An arginine stands on a β-strand, flanked by tyrosines, in the transposase IS4-like domain-containing protein of Dictyoglomus. This protein was the target for a nanobody, the binder. Every structure and binding effect described here was predicted by computation, not measured.

Target sequence: MILLIESISLLLPLIPKGTVFIFDREFTYRRLMEFLKDKGMNFVIRLKKNVYVNEKLITMLPKGIYEGVLIHGIVANVYIRGYEVINGKEDFYAYVTSLPKESIE

Starting nanobody: QVQLQESGGGLVQPGGSLRLSCAASGSISRFSFMGWYRQAPGKQRELVAAIIAGVIKEYADSVKGRFTISRDNAKNTVYLQMNSLKPEDTAVYYCTAERLSTGEEYWGQGTQVTVSS

Here is the predicted structure of the unmutated complex.
């Protein structure tokens, strides 16, 4: 994770403010999300199903858009799609983002 | 009411390509989810590809690198480019659109894709 932040930092002068960074679910780190917000960037990160949103297990929440919720120690927006069948298997889809609700409606 | 109309299905040999289109009767820019599902006989309907929140593209592992989802807001159309087709891709492909803030959900009637010698 330190190497990821350092690598992004080296590239930031080439990247416009407000750029949306998209990450897989292995990248749901508080430090990464805080770093991007501090640098005027946005993120969308896929969430694992063992995550808590406002202290409630995410798989217990209905499909929807959740604004300004506590997740991984930060306040962010969460989009919950829920379970989908993919490759004959059920998988869970949800995302944490810095983008405003109107961008993800 | 938004209507979704799929087209571009058909019969193709293994290794071939098809491009599916899903034309909407209204603006698609307002949908938080647009995607393609498929269902083969005797199997569950499954997600193939989706555009989520206008920016996230998700694919089934079995189609990654072969299929590409895209959309053209000016034409109110979502596309699925299917390359390197395999017999196991044979299914009815359904287009869907959903706006989570209102609960609107629309489905097309489906288009058959058959990959066979």
């Amino acid at each position: 994770m330190i190497l990821l932040i350092e690598s992004i930092s080296l590239l930031l002068p080439l990247i416009p403010k407000g750029t949306v960074f998209i990450f897989d679910r292995e990248f749901t780190y508080r430090r990464l999300m805080e770093f991007l917000k501090d640098k005027g960037m946005n993120f969308v990160i896929r969430l694992k199903k063992n995550v808590y949103v406002n202290e409630k297990l995410i798989t217990m929440l209905p499909k929807g858009i959740y604004e300004g919720v506590l997740i991984h120690g930060i306040v962010a927006n969460v989009y919950i799609r829920g379970y989908e069948v993919i490759n004959g298997k059920e998988d869970f889809y949800a995302y944490v983002t810095s983008l405003p609700k109107e961008s993800i409606e | 009411q938004v209507q979704l109309q799929e087209s571009g299905g058909g019969l193709v040999q293994p290794g071939g390509s098809l491009r599916l289109s899903c034309a909407a009767s209204g603006s698609i820019s307002r949908f938080s989810f647009m995607g393609w599902y498929r269902q083969a006989p005797g199997k569950q309907r499954e997600l193939v590809a989706a555009i989520i929140a206008g920016v996230i593209k998700e694919y089934a592992d079995s189609v990654k690198g072969r299929f590409t989802i895209s959309r053209d807001n000016a034409k109110n159309t979502v596309y699925l480019q299917m390359n390197s087709l395999k017999p196991e891709d044979t299914a009815v492909y359904y287009c869907t659109a959903e706006r989570l803030s209102t609960g609107e959900e629309y489905w097309g009637q489906g288009t058959q894709v058959t990959v066979s010698s």

Residues are numbered sequentially along each chain, without an antibody numbering scheme. Each design was compared with the reference, the best design up to that point. The first reference was the starting nanobody, which had no reliable predicted pose.

## Positions 30 and 52

Given Arg30 to Ser in CDR1 and Ile52 to Leu in CDR2, the model expected essentially unaltered binding. Neither version settled on the target, so there were no contacts to compare, and the reference stood.

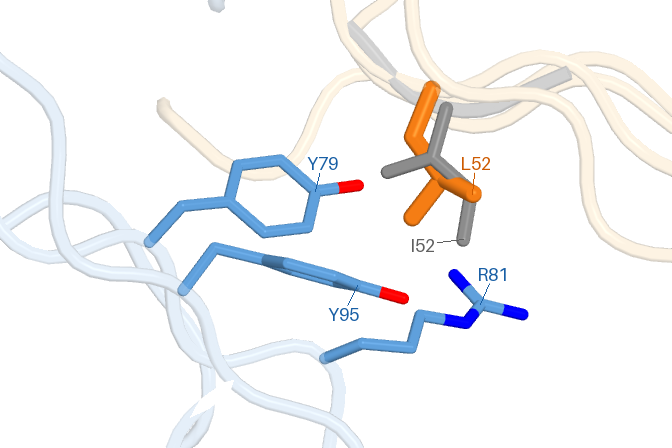
Ile52 to Leu near target Tyr79, Arg81 and Tyr95, with the old side chain gray, the new one orange and target residues blue. Only one of the repeated predictions is pictured each time, with dashes for its possible hydrogen bonds; the text goes by what most predictions agree on, which may be fewer bonds.

## Positions 33 and 59

Phe33 to Tyr in CDR1, with Tyr59 to Phe in CDR2, was flagged as a possible affinity loss. One ring gained a hydroxyl and another lost one, but without a dependable pose the decline went unexplained. Neither was kept.

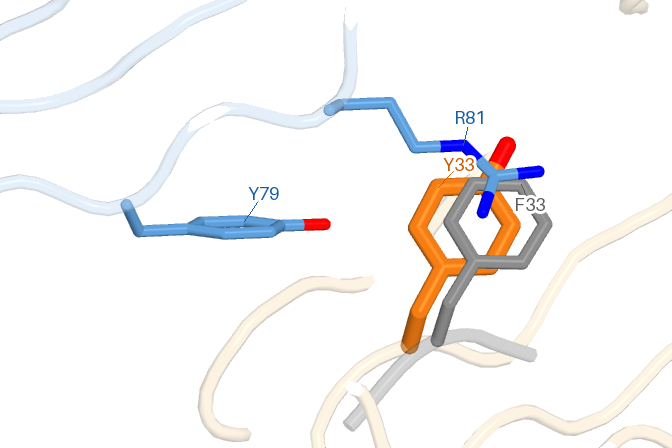
Phe33 to Tyr near target Tyr79 and Arg81.

## Positions 55 and 98

Upon replacing Val55 with Tyr in CDR2 and Glu98 with Ser in CDR3, the complex was predicted to form less readily. The pose remained undefined, leaving no contacts to blame, and both replacements were dropped.

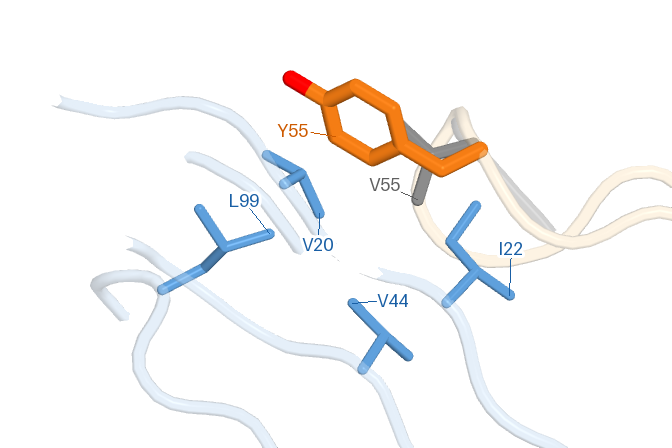
Val55 to Tyr near target Val20, Ile22 and Val44.

## Positions 52 and 53

Given Ile52 to Leu and Ala53 to Ile in CDR2, the model expected improved binding. A credible pose emerged, with both residues against target Tyr79 and Tyr95, and Ile53 also reaching target Ile104. Branched aliphatic side chains suit such aromatic faces. Leu52 had not helped earlier, which hinted at Ile53, although neither was tested alone. This design became the reference.

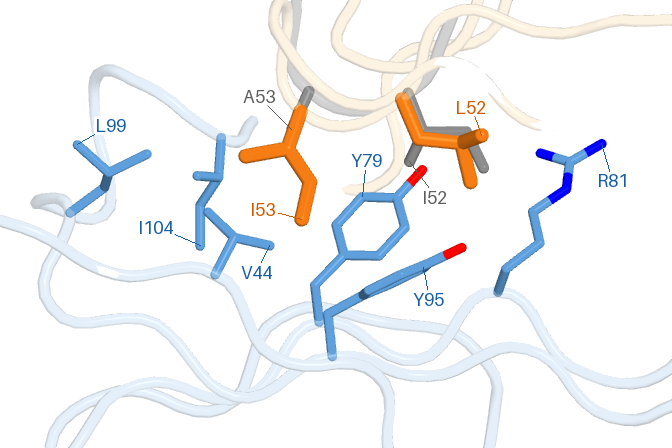
Ile52 to Leu and Ala53 to Ile near target Tyr79, Tyr95 and Ile104.

## Position 101

Ser101 to Gly in CDR3 registered as a possible affinity gain and was carried forward. The serine had rested against target Glu105, whereas glycine only grazed that residue and target Ile65. Since packing did not explain the gain, glycine may have let the loop bend more comfortably.

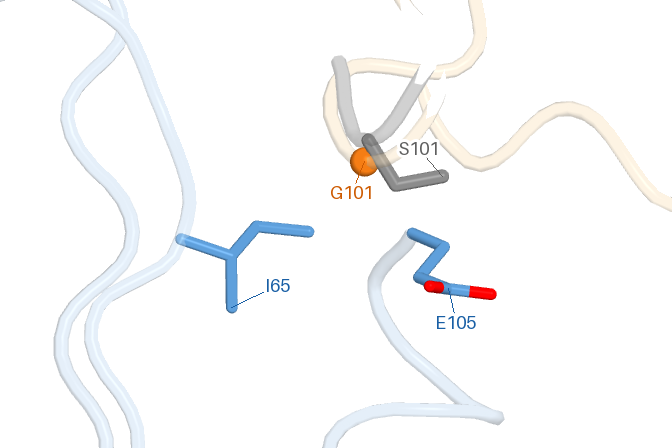
Ser101 to Gly near target Ile65 and Glu105.

## Positions 31 and 105

Upon replacing Phe31 with Arg in CDR1 and the binder's Glu105 with Asp in CDR3, the modelled complex formed about as readily. Arg31, like the phenylalanine, merely brushed target Glu105. Asp105 formed salt bridges with target Lys63 and Arg81, where the glutamate had held no steady contact. The pose shifted, however, and binder Ser32 lost its hydrogen bonds to target Glu105, perhaps cancelling the benefit. The reference stood.

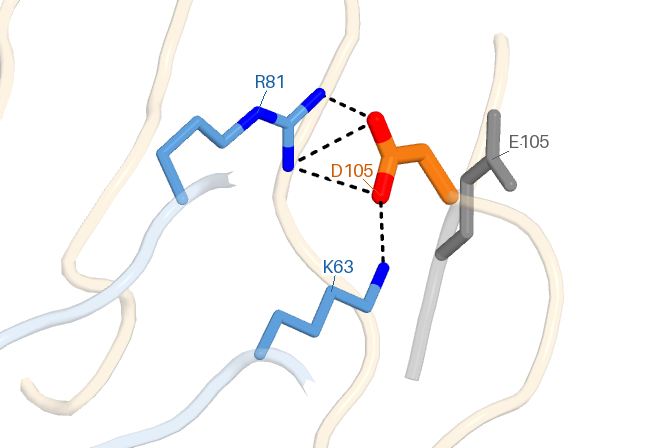
Binder Glu105 to Asp near target Lys63 and Arg81.

## Positions 53 and 100

Given Ile53 to Phe in CDR2 and Leu100 to Ile in CDR3, the model expected diminished binding. Phe53 added target Val44 to its partners, but Ile100 kept only target Ile65 and Tyr79, giving up Lys63 and Gly64. Binder Ser32 also lost a backbone hydrogen bond. Either altered shape could have disturbed the fit, and both were discarded.

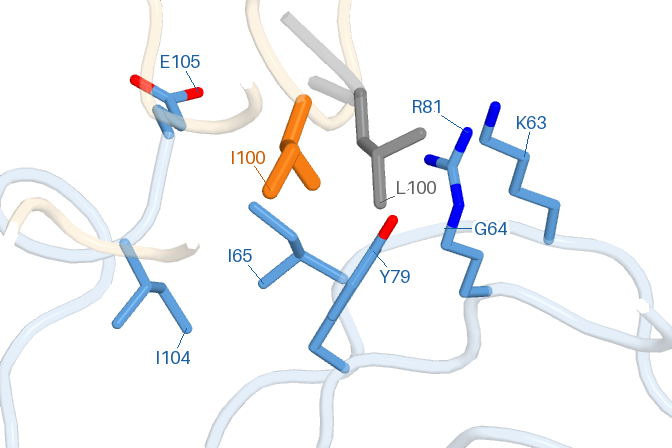
Leu100 to Ile near target Lys63, Gly64, Ile65 and Tyr79.

## Positions 58 and 101

Glu58 to Pro in CDR2, with Gly101 to Leu in CDR3, raised a flag for a large predicted affinity loss. No reliable pose survived, and the pair was rejected. Glu58 had lain against target Tyr93 and hydrogen-bonded to Tyr95, a bond that proline's side chain cannot make. Leucine may also have restricted the loop at 101.

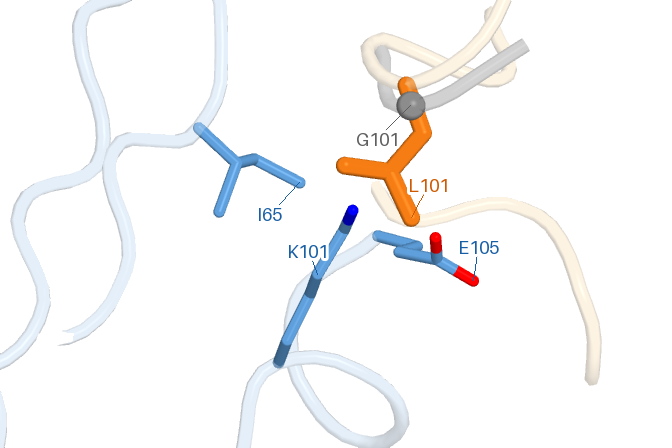
Gly101 to Leu near target Ile65 and Glu105.

## Positions 33 and 56

Upon replacing Phe33 with Glu in CDR1 and Ile56 with Tyr in CDR2, the complex was predicted to form far less readily. The pose dissolved, and the reference stood. Phe33 had leaned on target Arg81, and Ile56 on target Ile22, Val44 and Tyr95. Glutamate's charge may have been a poor substitute for a flat ring, or tyrosine too bulky for that nonpolar patch.

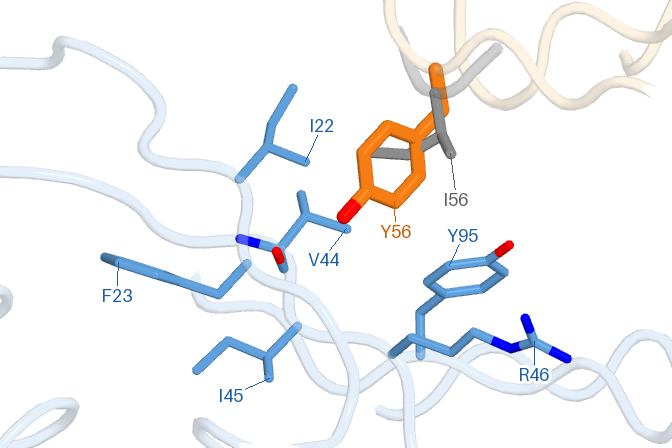
Ile56 to Tyr near target Ile22, Val44 and Tyr95.

## Positions 31, 104 and 105

Given Phe31 to Arg in CDR1, with Glu104 to Arg and Glu105 to Asp in CDR3, the model expected improved binding. Arg31 now lay along target Ser103, Ile104 and Glu105, hydrogen-bonding to the backbone of the last. Asp105 again bridged target Lys63 and Arg81, despite the like charge of target Glu84 nearby.

Only Arg104 distinguished this design from the earlier pair that had made little difference, so it apparently tipped the balance. Neither residue at 104 touched the target steadily, which suggested an indirect effect. All three replacements entered the reference.

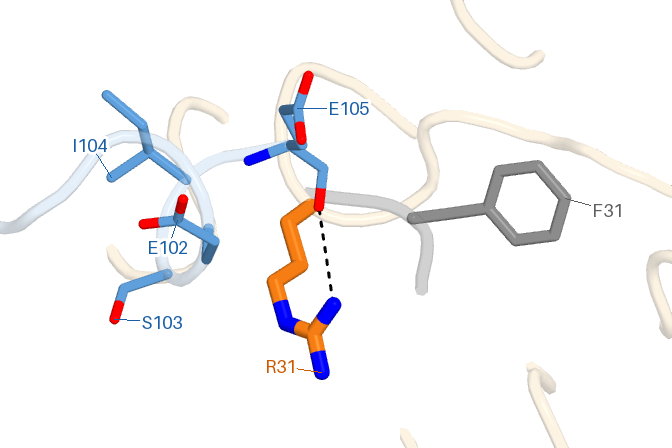
Phe31 to Arg near target Glu102, Ser103, Ile104 and Glu105.

## Position 56

Ile56 to Pro in CDR2 was flagged as a probable large affinity loss and was not kept. This replacement alone left no trustworthy pose. Proline probably could not cover target Ile22, Val44 and Tyr95 as isoleucine had, and it may have distorted the backbone as well.

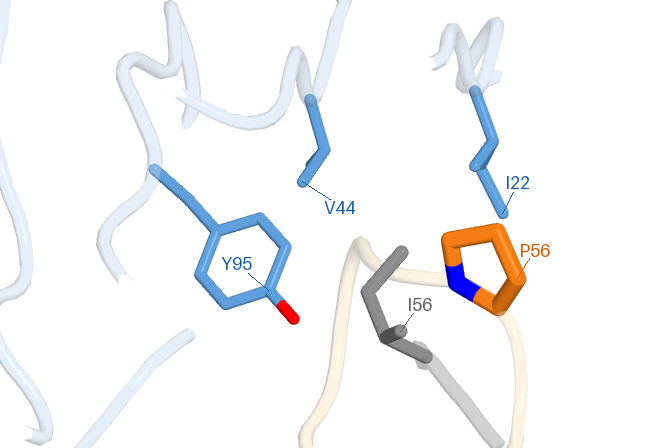
Ile56 to Pro near target Ile22, Val44 and Tyr95.

## Positions 33 and 98

Upon replacing Phe33 with Leu in CDR1 and Glu98 with Asp in CDR3, the modelled complex formed far less readily. Glu98 had made a salt bridge to target Arg81 and a hydrogen bond to Tyr79, which the shorter aspartate might not reach. Leucine also removed the ring beside that arginine. With the pose gone, the causes could not be separated, and both were dropped.

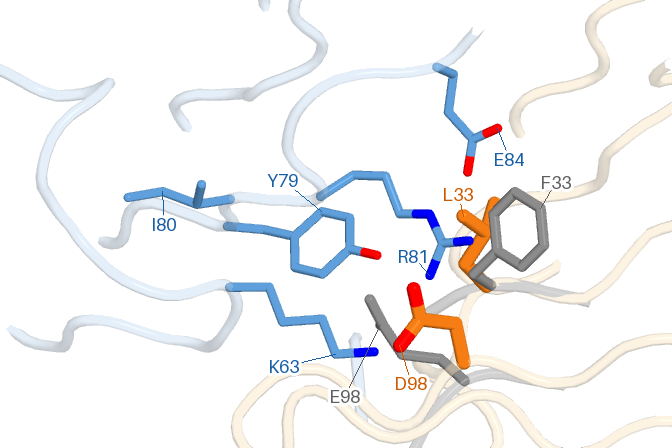
Glu98 to Asp and Phe33 to Leu near target Lys63, Tyr79 and Arg81.

## Positions 29 and 53

Given Ser29 to Thr in CDR1 and Ile53 to Thr in CDR2, the model expected greatly diminished binding. The design lacked a dependable pose and was set aside. Ser29 had only skimmed target Glu105, whereas Ile53 had nestled among target Val44, Tyr79, Tyr95 and Ile104. A smaller, polar residue in that cluster seemed the likelier cause.

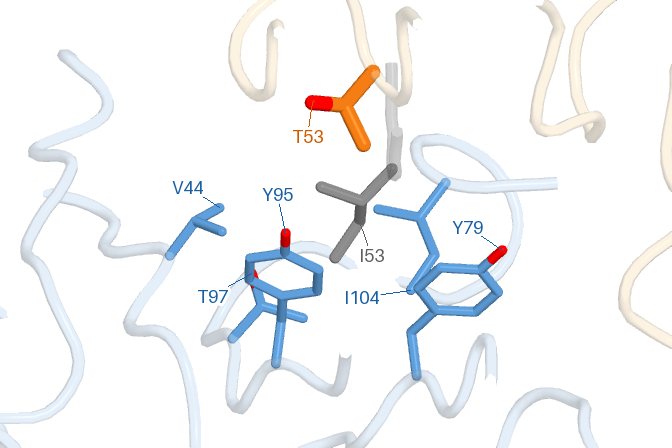
Ile53 to Thr near target Val44, Tyr79, Tyr95 and Ile104.

## Positions 52 and 100

Leu52 back to Ile in CDR2, with Leu100 to Lys in CDR3, registered as a possible affinity gain. Position 52 kept target Tyr95 and traded Arg81 for Tyr79. Leu100 by then only brushed target Glu105, as did the lysine, whose charge may have suited that acidic neighbor. Elsewhere, binder Arg30 gained a hydrogen bond to the backbone of target Glu102. Both replacements were carried forward.

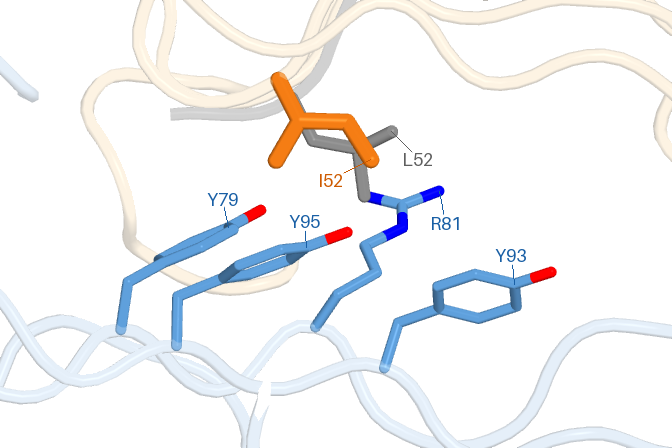
Leu52 to Ile near target Tyr79, Arg81 and Tyr95.

## Positions 33 and 52

Upon replacing Phe33 with Tyr in CDR1 and Ile52 with Arg in CDR2, the complex was predicted to form far less readily. The pose was lost, and the reference stood. Arg52 would have put a charge between target Tyr79 and Tyr95, near the positive Arg81. The added hydroxyl at 33, beside that same arginine, may also have interfered.

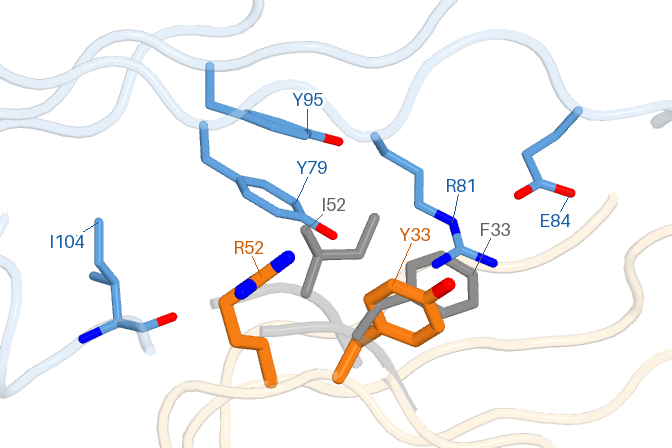
Ile52 to Arg and Phe33 to Tyr near target Tyr79, Arg81 and Tyr95.

## Positions 31 and 57

Given Arg31 back to Phe in CDR1 and Lys57 to Arg in CDR2, the model expected diminished binding. Position 31 lost its backbone hydrogen bond with target Glu105, and binder Ser32 lost one to target Ile104. Neither residue at 57 made steady contact, so the phenylalanine was the likelier cause. Neither replacement was kept.

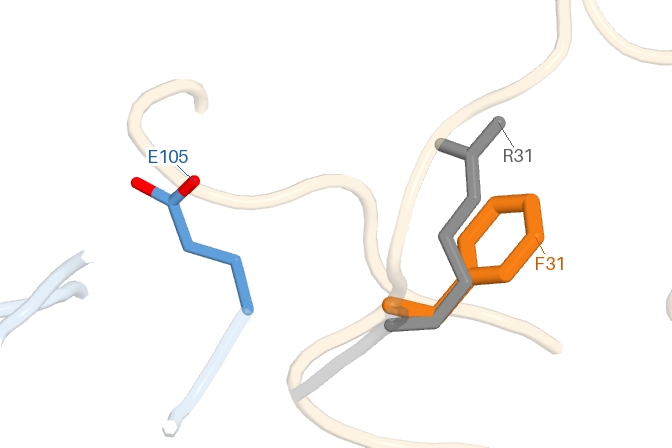
Arg31 to Phe near target Glu105.

## Positions 59 and 103

Tyr59 to Leu in CDR2, with Gly103 to Leu in CDR3, was flagged as a possible affinity gain. Position 59 hardly met target Ile86 in either form. Gly103 had just grazed target Lys63, but Leu103 hydrogen-bonded to it through the backbone and lay against Lys63, Gly64, Ile65 and Tyr79. Covering the patch that Leu100 had once occupied plausibly outweighed hydrogen bonds lost in CDR1. Both replacements were kept.

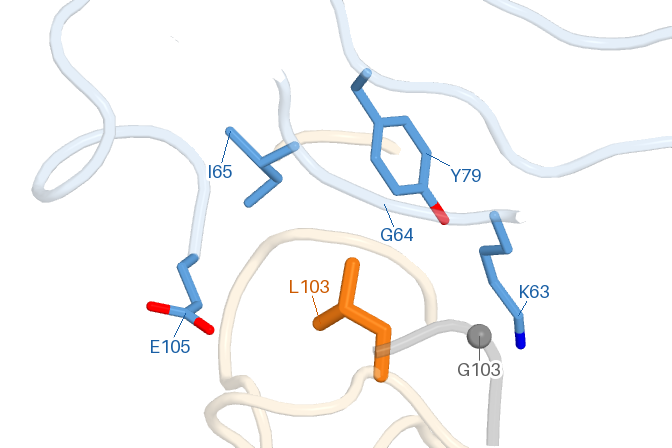
Gly103 to Leu near target Lys63, Gly64, Ile65 and Tyr79.

## What the predictions favored

That last reference was the best design overall, with a confidently modelled interface and far better predicted binding than the start.

Final nanobody: QVQLQESGGGLVQPGGSLRLSCAASGSISRRSFMGWYRQAPGKQRELVAAIIIGVIKELADSVKGRFTISRDNAKNTVYLQMNSLKPEDTAVYYCTAERKGTLRDYWGQGTQVTVSS

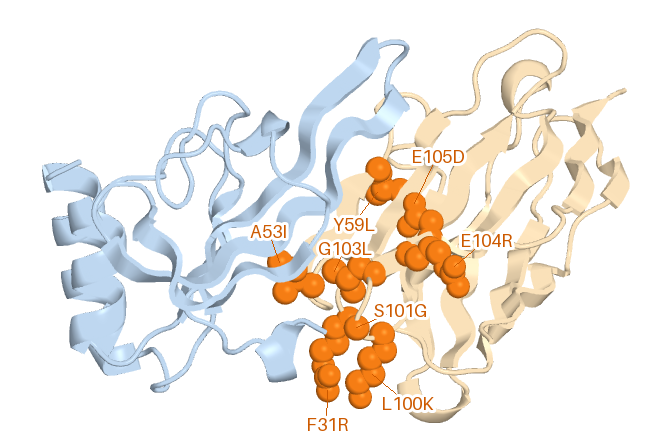
The whole final complex, with the target pale blue, the binder pale orange and side chains that differ from the start as orange spheres.

The predictions favored aliphatic residues on the target's nonpolar strands: Ile52 and Ile53 against Tyr79 and Tyr95, Ile56 against Val44 and Tyr95, and Leu103 across Lys63 to Ile65. Around target Arg81 they favored the ring of Phe33 and two acids, Glu98 and Asp105, both also paired with target Lys63. Arg31 suited the target's terminal stretch, while Gly101 and Arg104 seemed to help indirectly. Binder Glu58 lay against target Tyr93, and framework residues Tyr37, Leu47 and Asp61 held target Glu84 to Asn87.

The clearest thing to avoid was proline at 56. Designs also fared much worse in the predictions with arginine at 52, threonine at 53, tyrosine at 56, proline at 58, aspartate at 98, leucine at 101 or, once a pose existed, any replacement tried for Phe33, although each of these came with a second change.